Annotated steps through a minibinder design against a Streptomyces oxidase-family protein

The most distinctive residue of this site is an arginine in a strand near the end of the target's chain. It carries a full positive charge, yet greasy and aromatic side chains lie close by, so a binder has to satisfy a charge and cover an oily surface in the same small area. The target is a pyridoxamine 5'-phosphate oxidase family protein from Streptomyces, possibly one domain of a longer protein. The family is named after an enzyme that helps make the active form of vitamin B6. The binder is a minibinder of 88 residues, folded as three helices.

Target sequence: MFQNDAFRALDRQECMRLLAKVPVGRVVYTRQALPAVLPVNFSLDADASVLLCTSPGSDLVRAIDGVVIAFEADEFDAASRSGWSVVVTGRATEVTDPAEHERLLQSGPSSWMPLRDAVFVRIESEMVTGRELRGTPGAR
Starting binder sequence: HSDDDDAARGLAIFSQINTLFIILAVIGANMARLRRAGREDSDEYRRLRETYRSTLDRVASMIESIPDGLLSDAMFEYLADEYDEFMS

Structure prediction before any mutation:
């Protein structure tokens, strides 16, 4: 572990369990080589890929097909200065196969967005990194 | 009241800088993709490199600007260590 005592590196299984605890994260990507960040609803598929639900007009859909992007989710408590952050990095593609699109309409990431307009994006979990911030020991 | 405000402000700044680290990682991964494809001379690669450098400069500036005591020592050390990794 190359972090200080307050930060612990998480293994892949720990990261996946933590991602399952929250329904929203954010996508970090580039648009015309400039940084962009977009909050998204997400879920994990059976193969541990990240599934996003977004609208057809989203800059995300236009920017990301076939490039590497990141998805990040976290949960921090400001008062105790503790929490976790998980980043999934990999190639992203729009789900265009009609059978997969139908499956995701039924069981994929949910929001109260109109289902007939839903667009699904899959991020392969090529690299998963996570960190846990633990509060400073002994201070109390 | 003011202690809660400082903790919230500190976490917000910490989160903003970590977002920039994620941006650096994404840009770096796409530069590596282009290098493996033999496209280091492309306009896309050049623009990514420019954004990488400007994002690094922004991280350095934001870290230098953190008011004393706003972050715990551990949070500050984490940011400094991460910055050094992206500089190397």
């Amino acid at each position: 572990m190359f972090q200080n005592d307050a930060f612990r590196a998480l293994d892949r299984q720990e990261c996946m369990r933590l991602l399952a605890k929250v329904p929203v994260g954010r996508v970090v990507y580039t648009r015309q080589a400039l940084p962009a960040v977009l909050p998204v609803n997400f879920s994990l598929d059976a193969d541990a890929s990240v599934l996003l639900c977004t609208s057809p007009g989203s800059d995300l859909v236009r920017a990301i097909d076939g490039v590497v992007i990141a998805f990040e989710a976290d949960e921090f408590d400001a008062a105790s200065r503790s929490g976790w952050s998980v980043v999934v990095t990999g190639r992203a593609t729009e789900v265009t196969d009609p059978a997969e699109h139908e499956r995701l309409l039924q069981s994929g990431p949910s929001s109260w967005m109109p289902l007939r307009d839903a667009v699904f994006v899959r991020i392969e979990s090529e690299m998963v990194t996570g960190r846990e911030l633990r509060g400073t020991p002994g201070a109390r | 009241h003011s202690d809660d405000d400082d903790a919230a402000r500190g976490l917000a700044i910490f989160s903003q800088i970590n977002t920039l680290f994620i941006i650096l990682a994404v840009i770096g991964a796409n530069m590596a993709r282009l290098r493996r494809a033999g496209r280091e001379d492309s306009d896309e690669y050049r623009r990514l490199r420019e954004t990488y450098r400007s994002t690094l400069d922004r991280v350095a500036s934001m870290i230098e600007s953190i008011p004393d005591g706003l972050l715990s020592d551990a949070m500050f050390e984490y940011l400094a260590d991460e910055y050094d990794e992206f500089m190397s």

The structures and the binding outcomes below were all computed, the outcomes being judged from the modelled interfaces, and nothing was measured.

The arginine is the target's R131. In the starting model the binder's E82, on helix 3, formed a salt bridge with it, and Y78, one turn earlier, lay against both R131 and the target's F7. Helix 1 of the binder did most of the remaining work. Its A7 and L11 met the target's A78, with L11 also covering F76, and F14 sat on F7. Further along, I22, I23 and V26 covered a greasy strand region around V28, and N30 made a side-chain hydrogen bond to the backbone of V68. Helix 2 added L48 and T51 near A33. Each step below was compared with the parent sequence, meaning the best design up to that point.

The first step made one change on helix 1, F14I. Computed binding went down steeply, and the parent sequence was kept. In the parent, the ring of F14 rested on the target's F7; I14 held no lasting contact with the target. A7 picked up a contact with the target's R81, which evidently did not compensate. Isoleucine is greasy too, but it has no aromatic ring and is smaller, which probably left F7 less well covered.

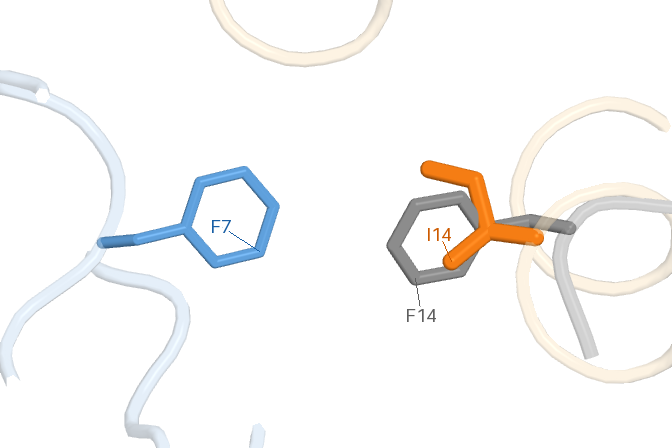
F14I in close-up, with the old side chain in gray, the new one in orange and the target's F7 in blue. These views use one predicted model apiece and draw its polar contacts as dashes; some don't hold up in repeat predictions, and the text doesn't count them.

The next step combined L48F on helix 2, L71V in the loop before helix 3, and A74P near the start of helix 3. Computed binding dropped a long way, so none of the three was carried forward. F48 kept the contact with the target's A33 and added T30. V71 lost the slight touch that L71 had on R81. P74 settled on A6, with a backbone hydrogen bond to N4. Elsewhere, the binder's N30 lost both its hydrogen bond and its packing at V68. That loss may account for part of the fall, but the three changes cannot be separated here.

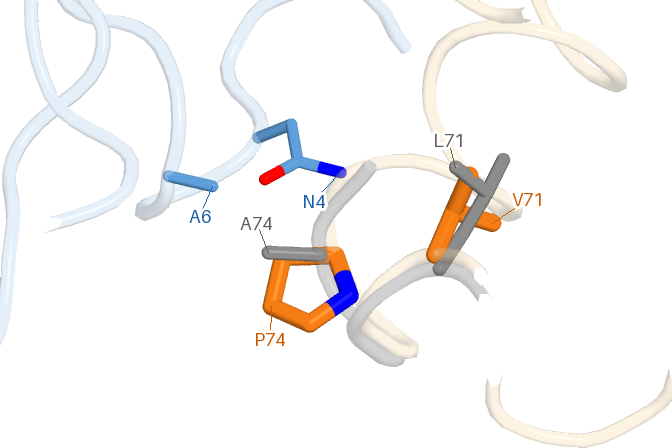
A74P and L71V in close-up, with the target's N4 and A6.

Then came T19Y on helix 1, L70R in the loop and Y78S on helix 3. Again computed binding went down by a large margin, and the parent sequence stayed. Y19 looked busy: it hydrogen-bonded to the target's R26, E72 and D74, where T19 had only grazed V37. R70 merely brushed N4 and D5. S78 gave up F7 and R131 and turned to F2 instead, hydrogen-bonding to its backbone. Serine is small and has no ring, so it could hardly cover what the tyrosine had covered. That is a plausible cause, not an isolated one.

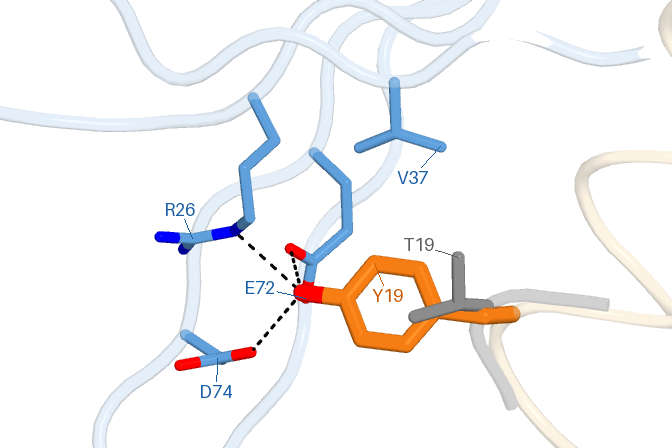
T19Y in close-up, with the target's R26, V37, E72 and D74.

The following step brought L11I on helix 1 together with A74P and E77D on helix 3. Computed binding went down, clearly though less severely, and the changes were dropped. I11 still covered the target's F76 but no longer reached A78. P74 only skimmed D5 and F7, while D77, one carbon shorter than glutamate, lost its faint touch on N4. N30 also stopped packing on V68. Leucine and isoleucine are equally greasy, so if L11I contributed, side-chain shape is the likelier reason.

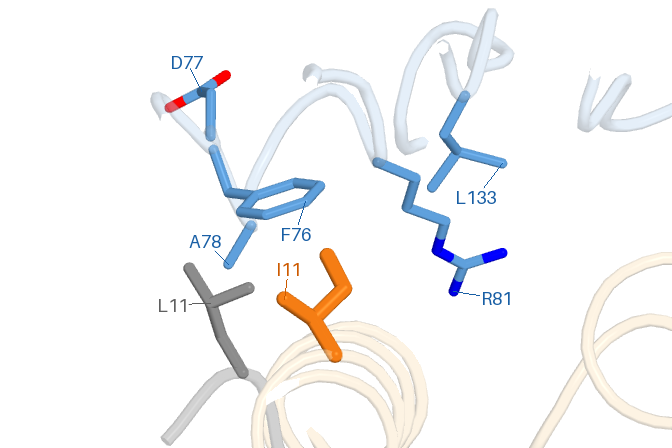
L11I in close-up, with the target's F76, D77, A78, R81 and L133.

D3P, near the start of helix 1, was tried alone. Computed binding stayed about level, and the parent sequence was retained. Neither D3 nor P3 had a steady contact with the target, which fits the flat result.

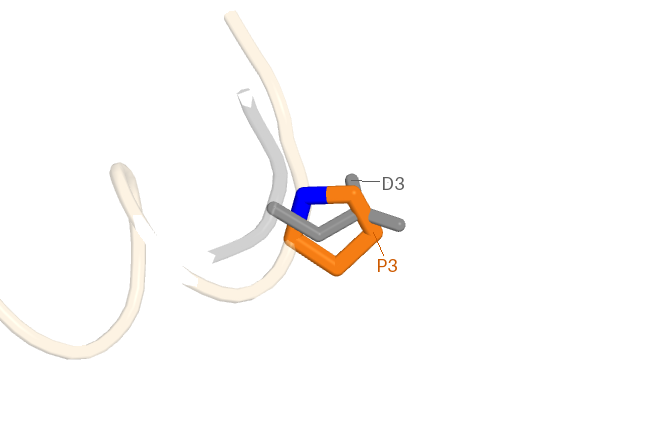
D3P in close-up, with no target residue close enough to be drawn.

Three changes followed together: A7Q and I22M on helix 1, and E82S on helix 3. Computed binding fell sharply, leaving the parent sequence in place. Q7 exchanged the target's A78 for A79 and R81. M22 held the same three residues as I22 had: V28, E72 and V87. S82 touched nothing steadily, so the salt bridge to R131 was gone, and N30 again lost its packing on V68. Serine is short and uncharged, and leaving R131 without that partner may have been costly, although the other two changes were present as well.

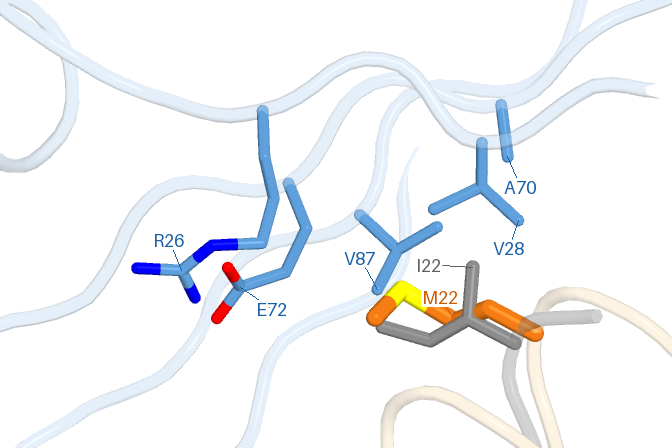
I22M in close-up, with the target's R26, V28, A70, E72 and V87.

The next change, S15K, stood alone on helix 1. Computed binding went up, and S15K became part of the parent sequence. S15 had made no steady contact. K15 formed a salt bridge with the target's D74 and lay along F76. Its neighbour F14 shifted from F7 to F76 and L133, and A74 gained a contact with A6. Pairing a positive lysine with a negative aspartate is the simplest explanation for the gain, and here no other change confuses the picture.

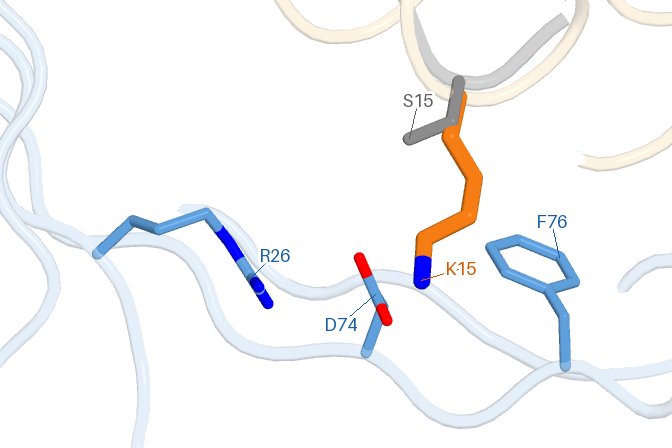
S15K in close-up, with the target's R26, D74 and F76.

To this new parent sequence the following step added D3P and A8K on helix 1 and Y78W on helix 3. Computed binding went up once more, and all three were carried forward. P3 made no steady contact, and K8 grazed the target's A78 just as A8 had. At position 78, the tyrosine had been touching F7, R131 and L133, with a backbone hydrogen bond to R131. W78 kept all of that and added F76 and S85. Tryptophan's larger aromatic surface is the likeliest source of the gain, but the three changes were never separated on this parent.

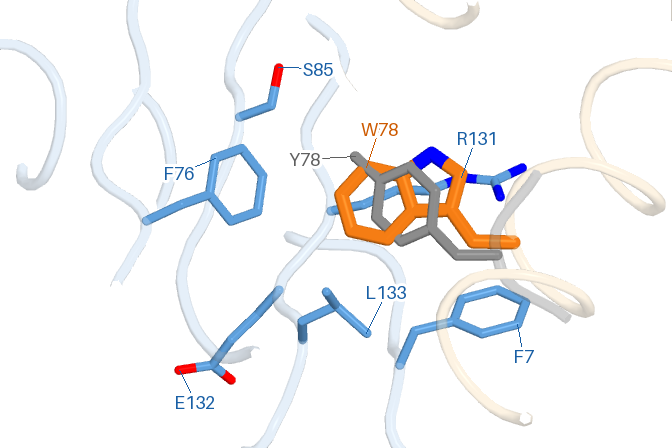
Y78W in close-up, with the target's F7, F76, S85, R131, E132 and L133.

K15N and I22W on helix 1 were then joined with M75D on helix 3. Computed binding collapsed, and the parent sequence was unchanged. The model did not place these side chains reliably enough for their new contacts to be read. What was at stake is known from the parent: K15 with D74 and F76, I22 with V28, E72 and V87, and M75 with R81 and L133. Asparagine has no charge to offer D74, which may be one part of the trouble.

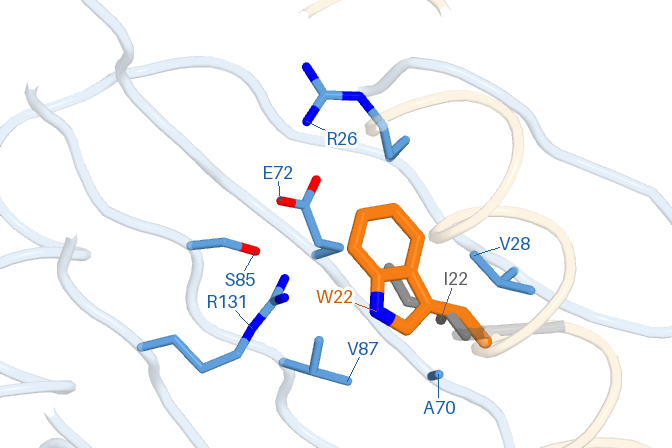
I22W in close-up, with the target's R26, V28, A70, E72, S85, V87 and R131.

Another trio was F14N and R33Y on helix 1 with E77H on helix 3. Computed binding went down heavily, and nothing was kept. Once more the modelled placement was too uncertain to interpret. In the parent, F14 covered the target's F76 and L133, R33 lay on V67, and E77 only brushed F7. Asparagine is polar and lacks the ring, a poor match for the greasy pair beneath position 14, so F14N is a reasonable suspect.

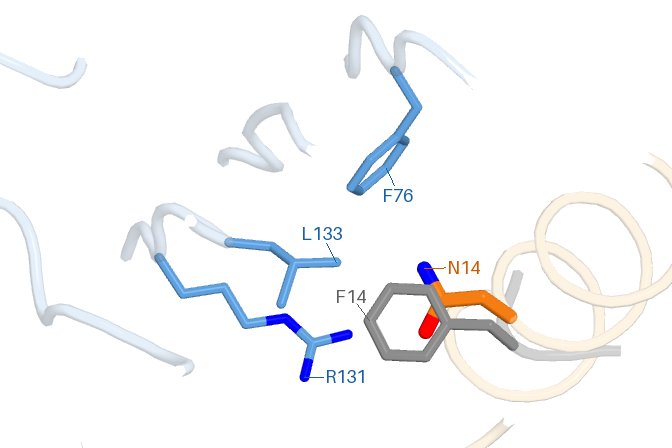
F14N in close-up, with the target's F76, R131 and L133.

A29G, on helix 1, was a single change. Computed binding hardly moved, and the parent sequence was kept. A29 had packed on the target's V68; G29 only grazed it, and T19 let go of its packing on R26. Alanine's side chain is a single methyl group, so there was probably little to lose.

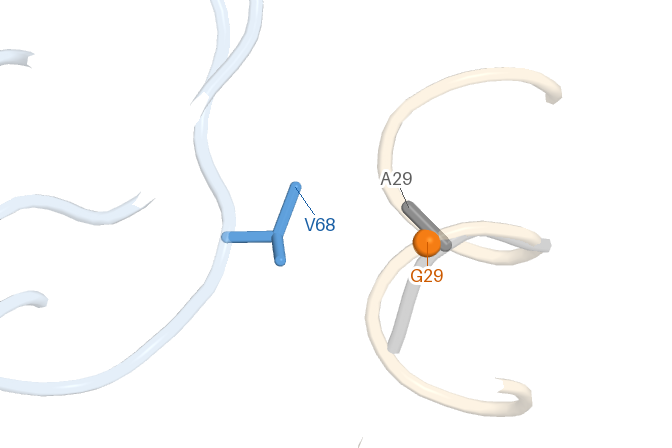
A29G in close-up, with the target's V68.

The step after that put A7S and L11A on helix 1 alongside L70Y in the loop. Computed binding declined, and the parent sequence was not altered. S7 left the target's A78 and hydrogen-bonded to R81. A11 still touched F76 and A78. Y70 lost the backbone hydrogen bond that L70 had made to R81, though the neighbouring G69 made one instead. M75 reached F76, but F14 left it, N30 and R33 lost their packing on V68 and V67, and K15 came near the like-charged R26. Alanine fills less space than leucine, which may have loosened the fit around position 11.

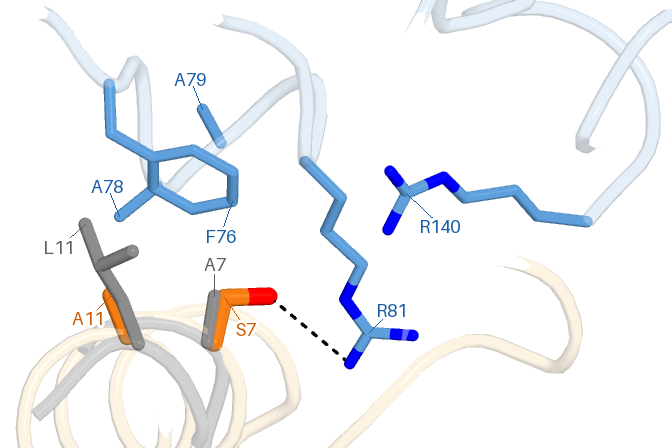
L11A and A7S in close-up, with the target's F76, A78, A79, R81 and R140.

A greasier set came next, all on helix 1: A7L, K8F and V26I. Computed binding went down, and the parent sequence remained. L7 held the target's A78 and added R81, and F8 now packed on A78. I26 kept Y29, I69 and A70 but lost V28, and R33 lost V67. With about as much gained as lost, the contacts do not really explain the fall. They do show that more greasy contact is not automatically better.

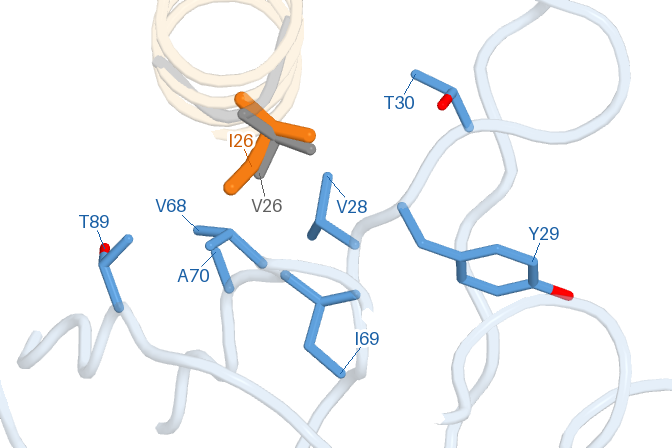
V26I in close-up, with the target's V28, Y29, T30, V68, I69, A70 and T89.

A74P now returned, this time by itself. Computed binding went down, and alanine stayed in the parent sequence. P74 kept the contact with the target's A6, and D73 even gained a salt bridge with R81. Against that, F14 lost L133 and L70 lost its backbone hydrogen bond to R81. Proline's ring restricts the backbone, so a small shift in the neighbouring chain is a fair guess. This trial pins a loss on A74P itself, at least in this parent.

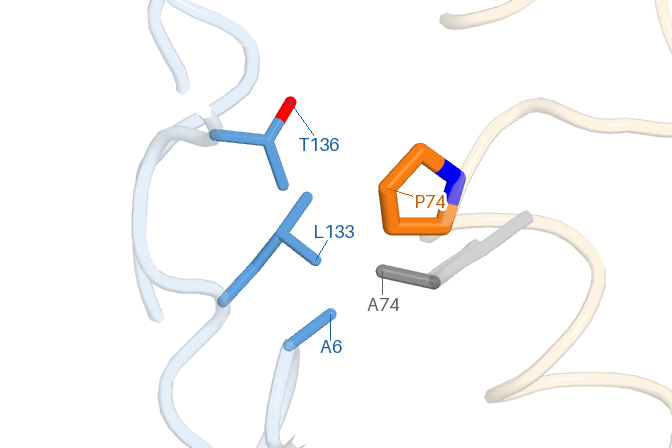
A74P in close-up, with the target's A6, L133 and T136.

Next door, D73F was tried alone. Computed binding was essentially unchanged, and the parent sequence was kept. Neither D73 nor F73 made a steady contact, so an exposed position is the natural reading.

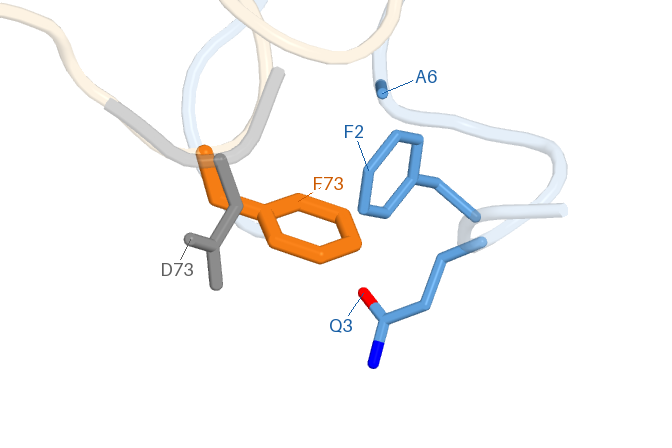
D73F in close-up, with the target's F2, Q3 and A6.

A32R on helix 1 was then combined with E77D and E82Q on helix 3. Computed binding came out about even, so the parent sequence did not change. R32, like A32, touched nothing steadily. D77 packed on the target's F7, which E77 had only brushed. Q82 gave up the salt bridge with R131 but stayed packed on it and formed a hydrogen bond. Glutamine is polar and nearly the size of glutamate, which may be why the lost charge did so little harm.

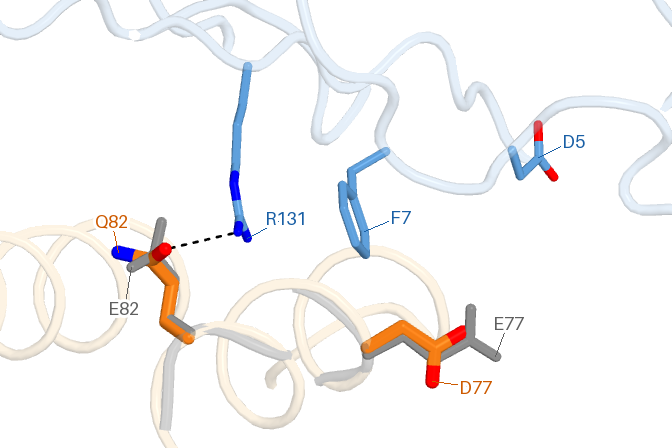
E77D and E82Q in close-up, with the target's D5, F7 and R131.

The next step made I22A and N30T on helix 1 and E77R on helix 3. Computed binding went down drastically, and the parent sequence held. A22 kept V28 but lost E72 and V87. T30 lost the hydrogen bond to the backbone of V68 and barely met that residue. R77 skimmed A6 and F7. T19 moved from R26 to V37, and R33 gained V68 while A29 lost it. Alanine is much smaller than isoleucine, so a gap at position 22 is one likely cause, with the loss at N30 another candidate.

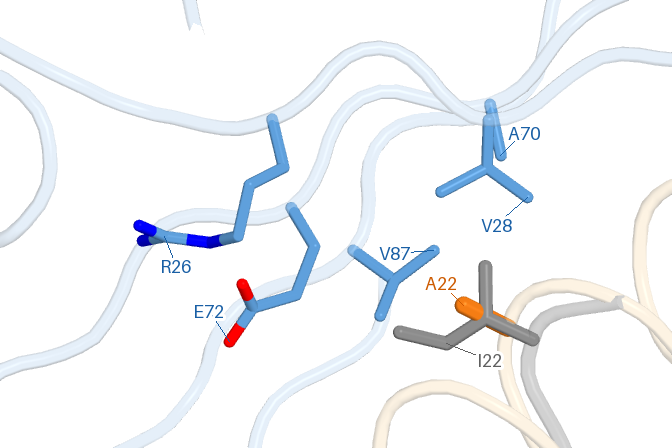
I22A in close-up, with the target's R26, V28, A70, E72 and V87.

L11F and I22L on helix 1 were paired with L48M on helix 2. Computed binding went down, and the parent sequence stood. F11 kept the target's F76 and A78 and added R81 and L133. L22 and M48 held the same residues as before. K15 packed on R26, while F14 lost L133, T19 lost its packing on R26 and R33 lost V67. The larger ring at position 11 may have displaced F14 from L133, but the step does not isolate this.

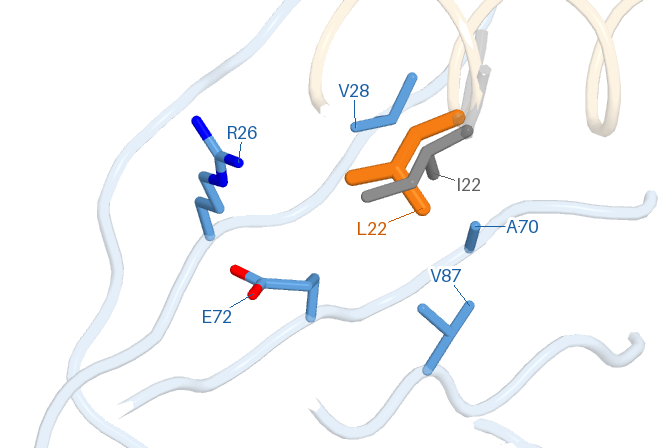
I22L in close-up, with the target's R26, V28, A70, E72 and V87.

That was the last step. The best design overall was the parent sequence set by Y78W, D3P and A8K on top of S15K, and its computed binding was far above that of the starting binder.

Final binder sequence: HSPDDDAKRGLAIFKQINTLFIILAVIGANMARLRRAGREDSDEYRRLRETYRSTLDRVASMIESIPDGLLSDAMFEWLADEYDEFMS

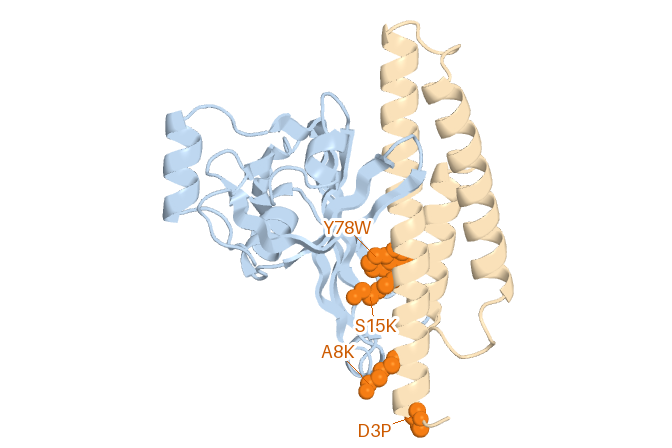
The whole final complex, with the target in pale blue, the binder in pale orange and the side chains that differ from the start as orange spheres.

What does this target want from a binder? The predictions favor a first helix that lies along the greasy strands and carries a well-placed charge. At position 14 they favor phenylalanine, over the target's F76 and L133 in the final model: isoleucine alone cost a great deal, and asparagine failed in company. At position 15 they favor lysine, facing D74, and this is the clearest single gain.

On helix 3, the predictions favor a large aromatic at position 78, where tryptophan spans F7, F76 and L133 beside R131. Serine there came with a steep fall, though both results involved other changes. Position 82 seems to need a side chain that can reach R131 and bond to it. Glutamate did so, glutamine was tolerated, and serine appeared only in a losing set.

Positions 11 and 22 are best left as leucine and isoleucine. Every substitute tried there, smaller, larger or similar, came in a losing combination, so the preference is consistent but never isolated. The same caution covers A7, L48 and N30, whose side chain holds the backbone of V68.

The predictions advise against proline at position 74, which lost on its own and in both combinations. Positions 3, 29 and 73 accepted single changes with little effect, and 32 accepted arginine within a neutral set, so these are freer places to adjust other properties. Finally, the predictions warn against counting contacts alone: Y19, L7 and F11 all gained some, and each belonged to a design whose computed binding went down.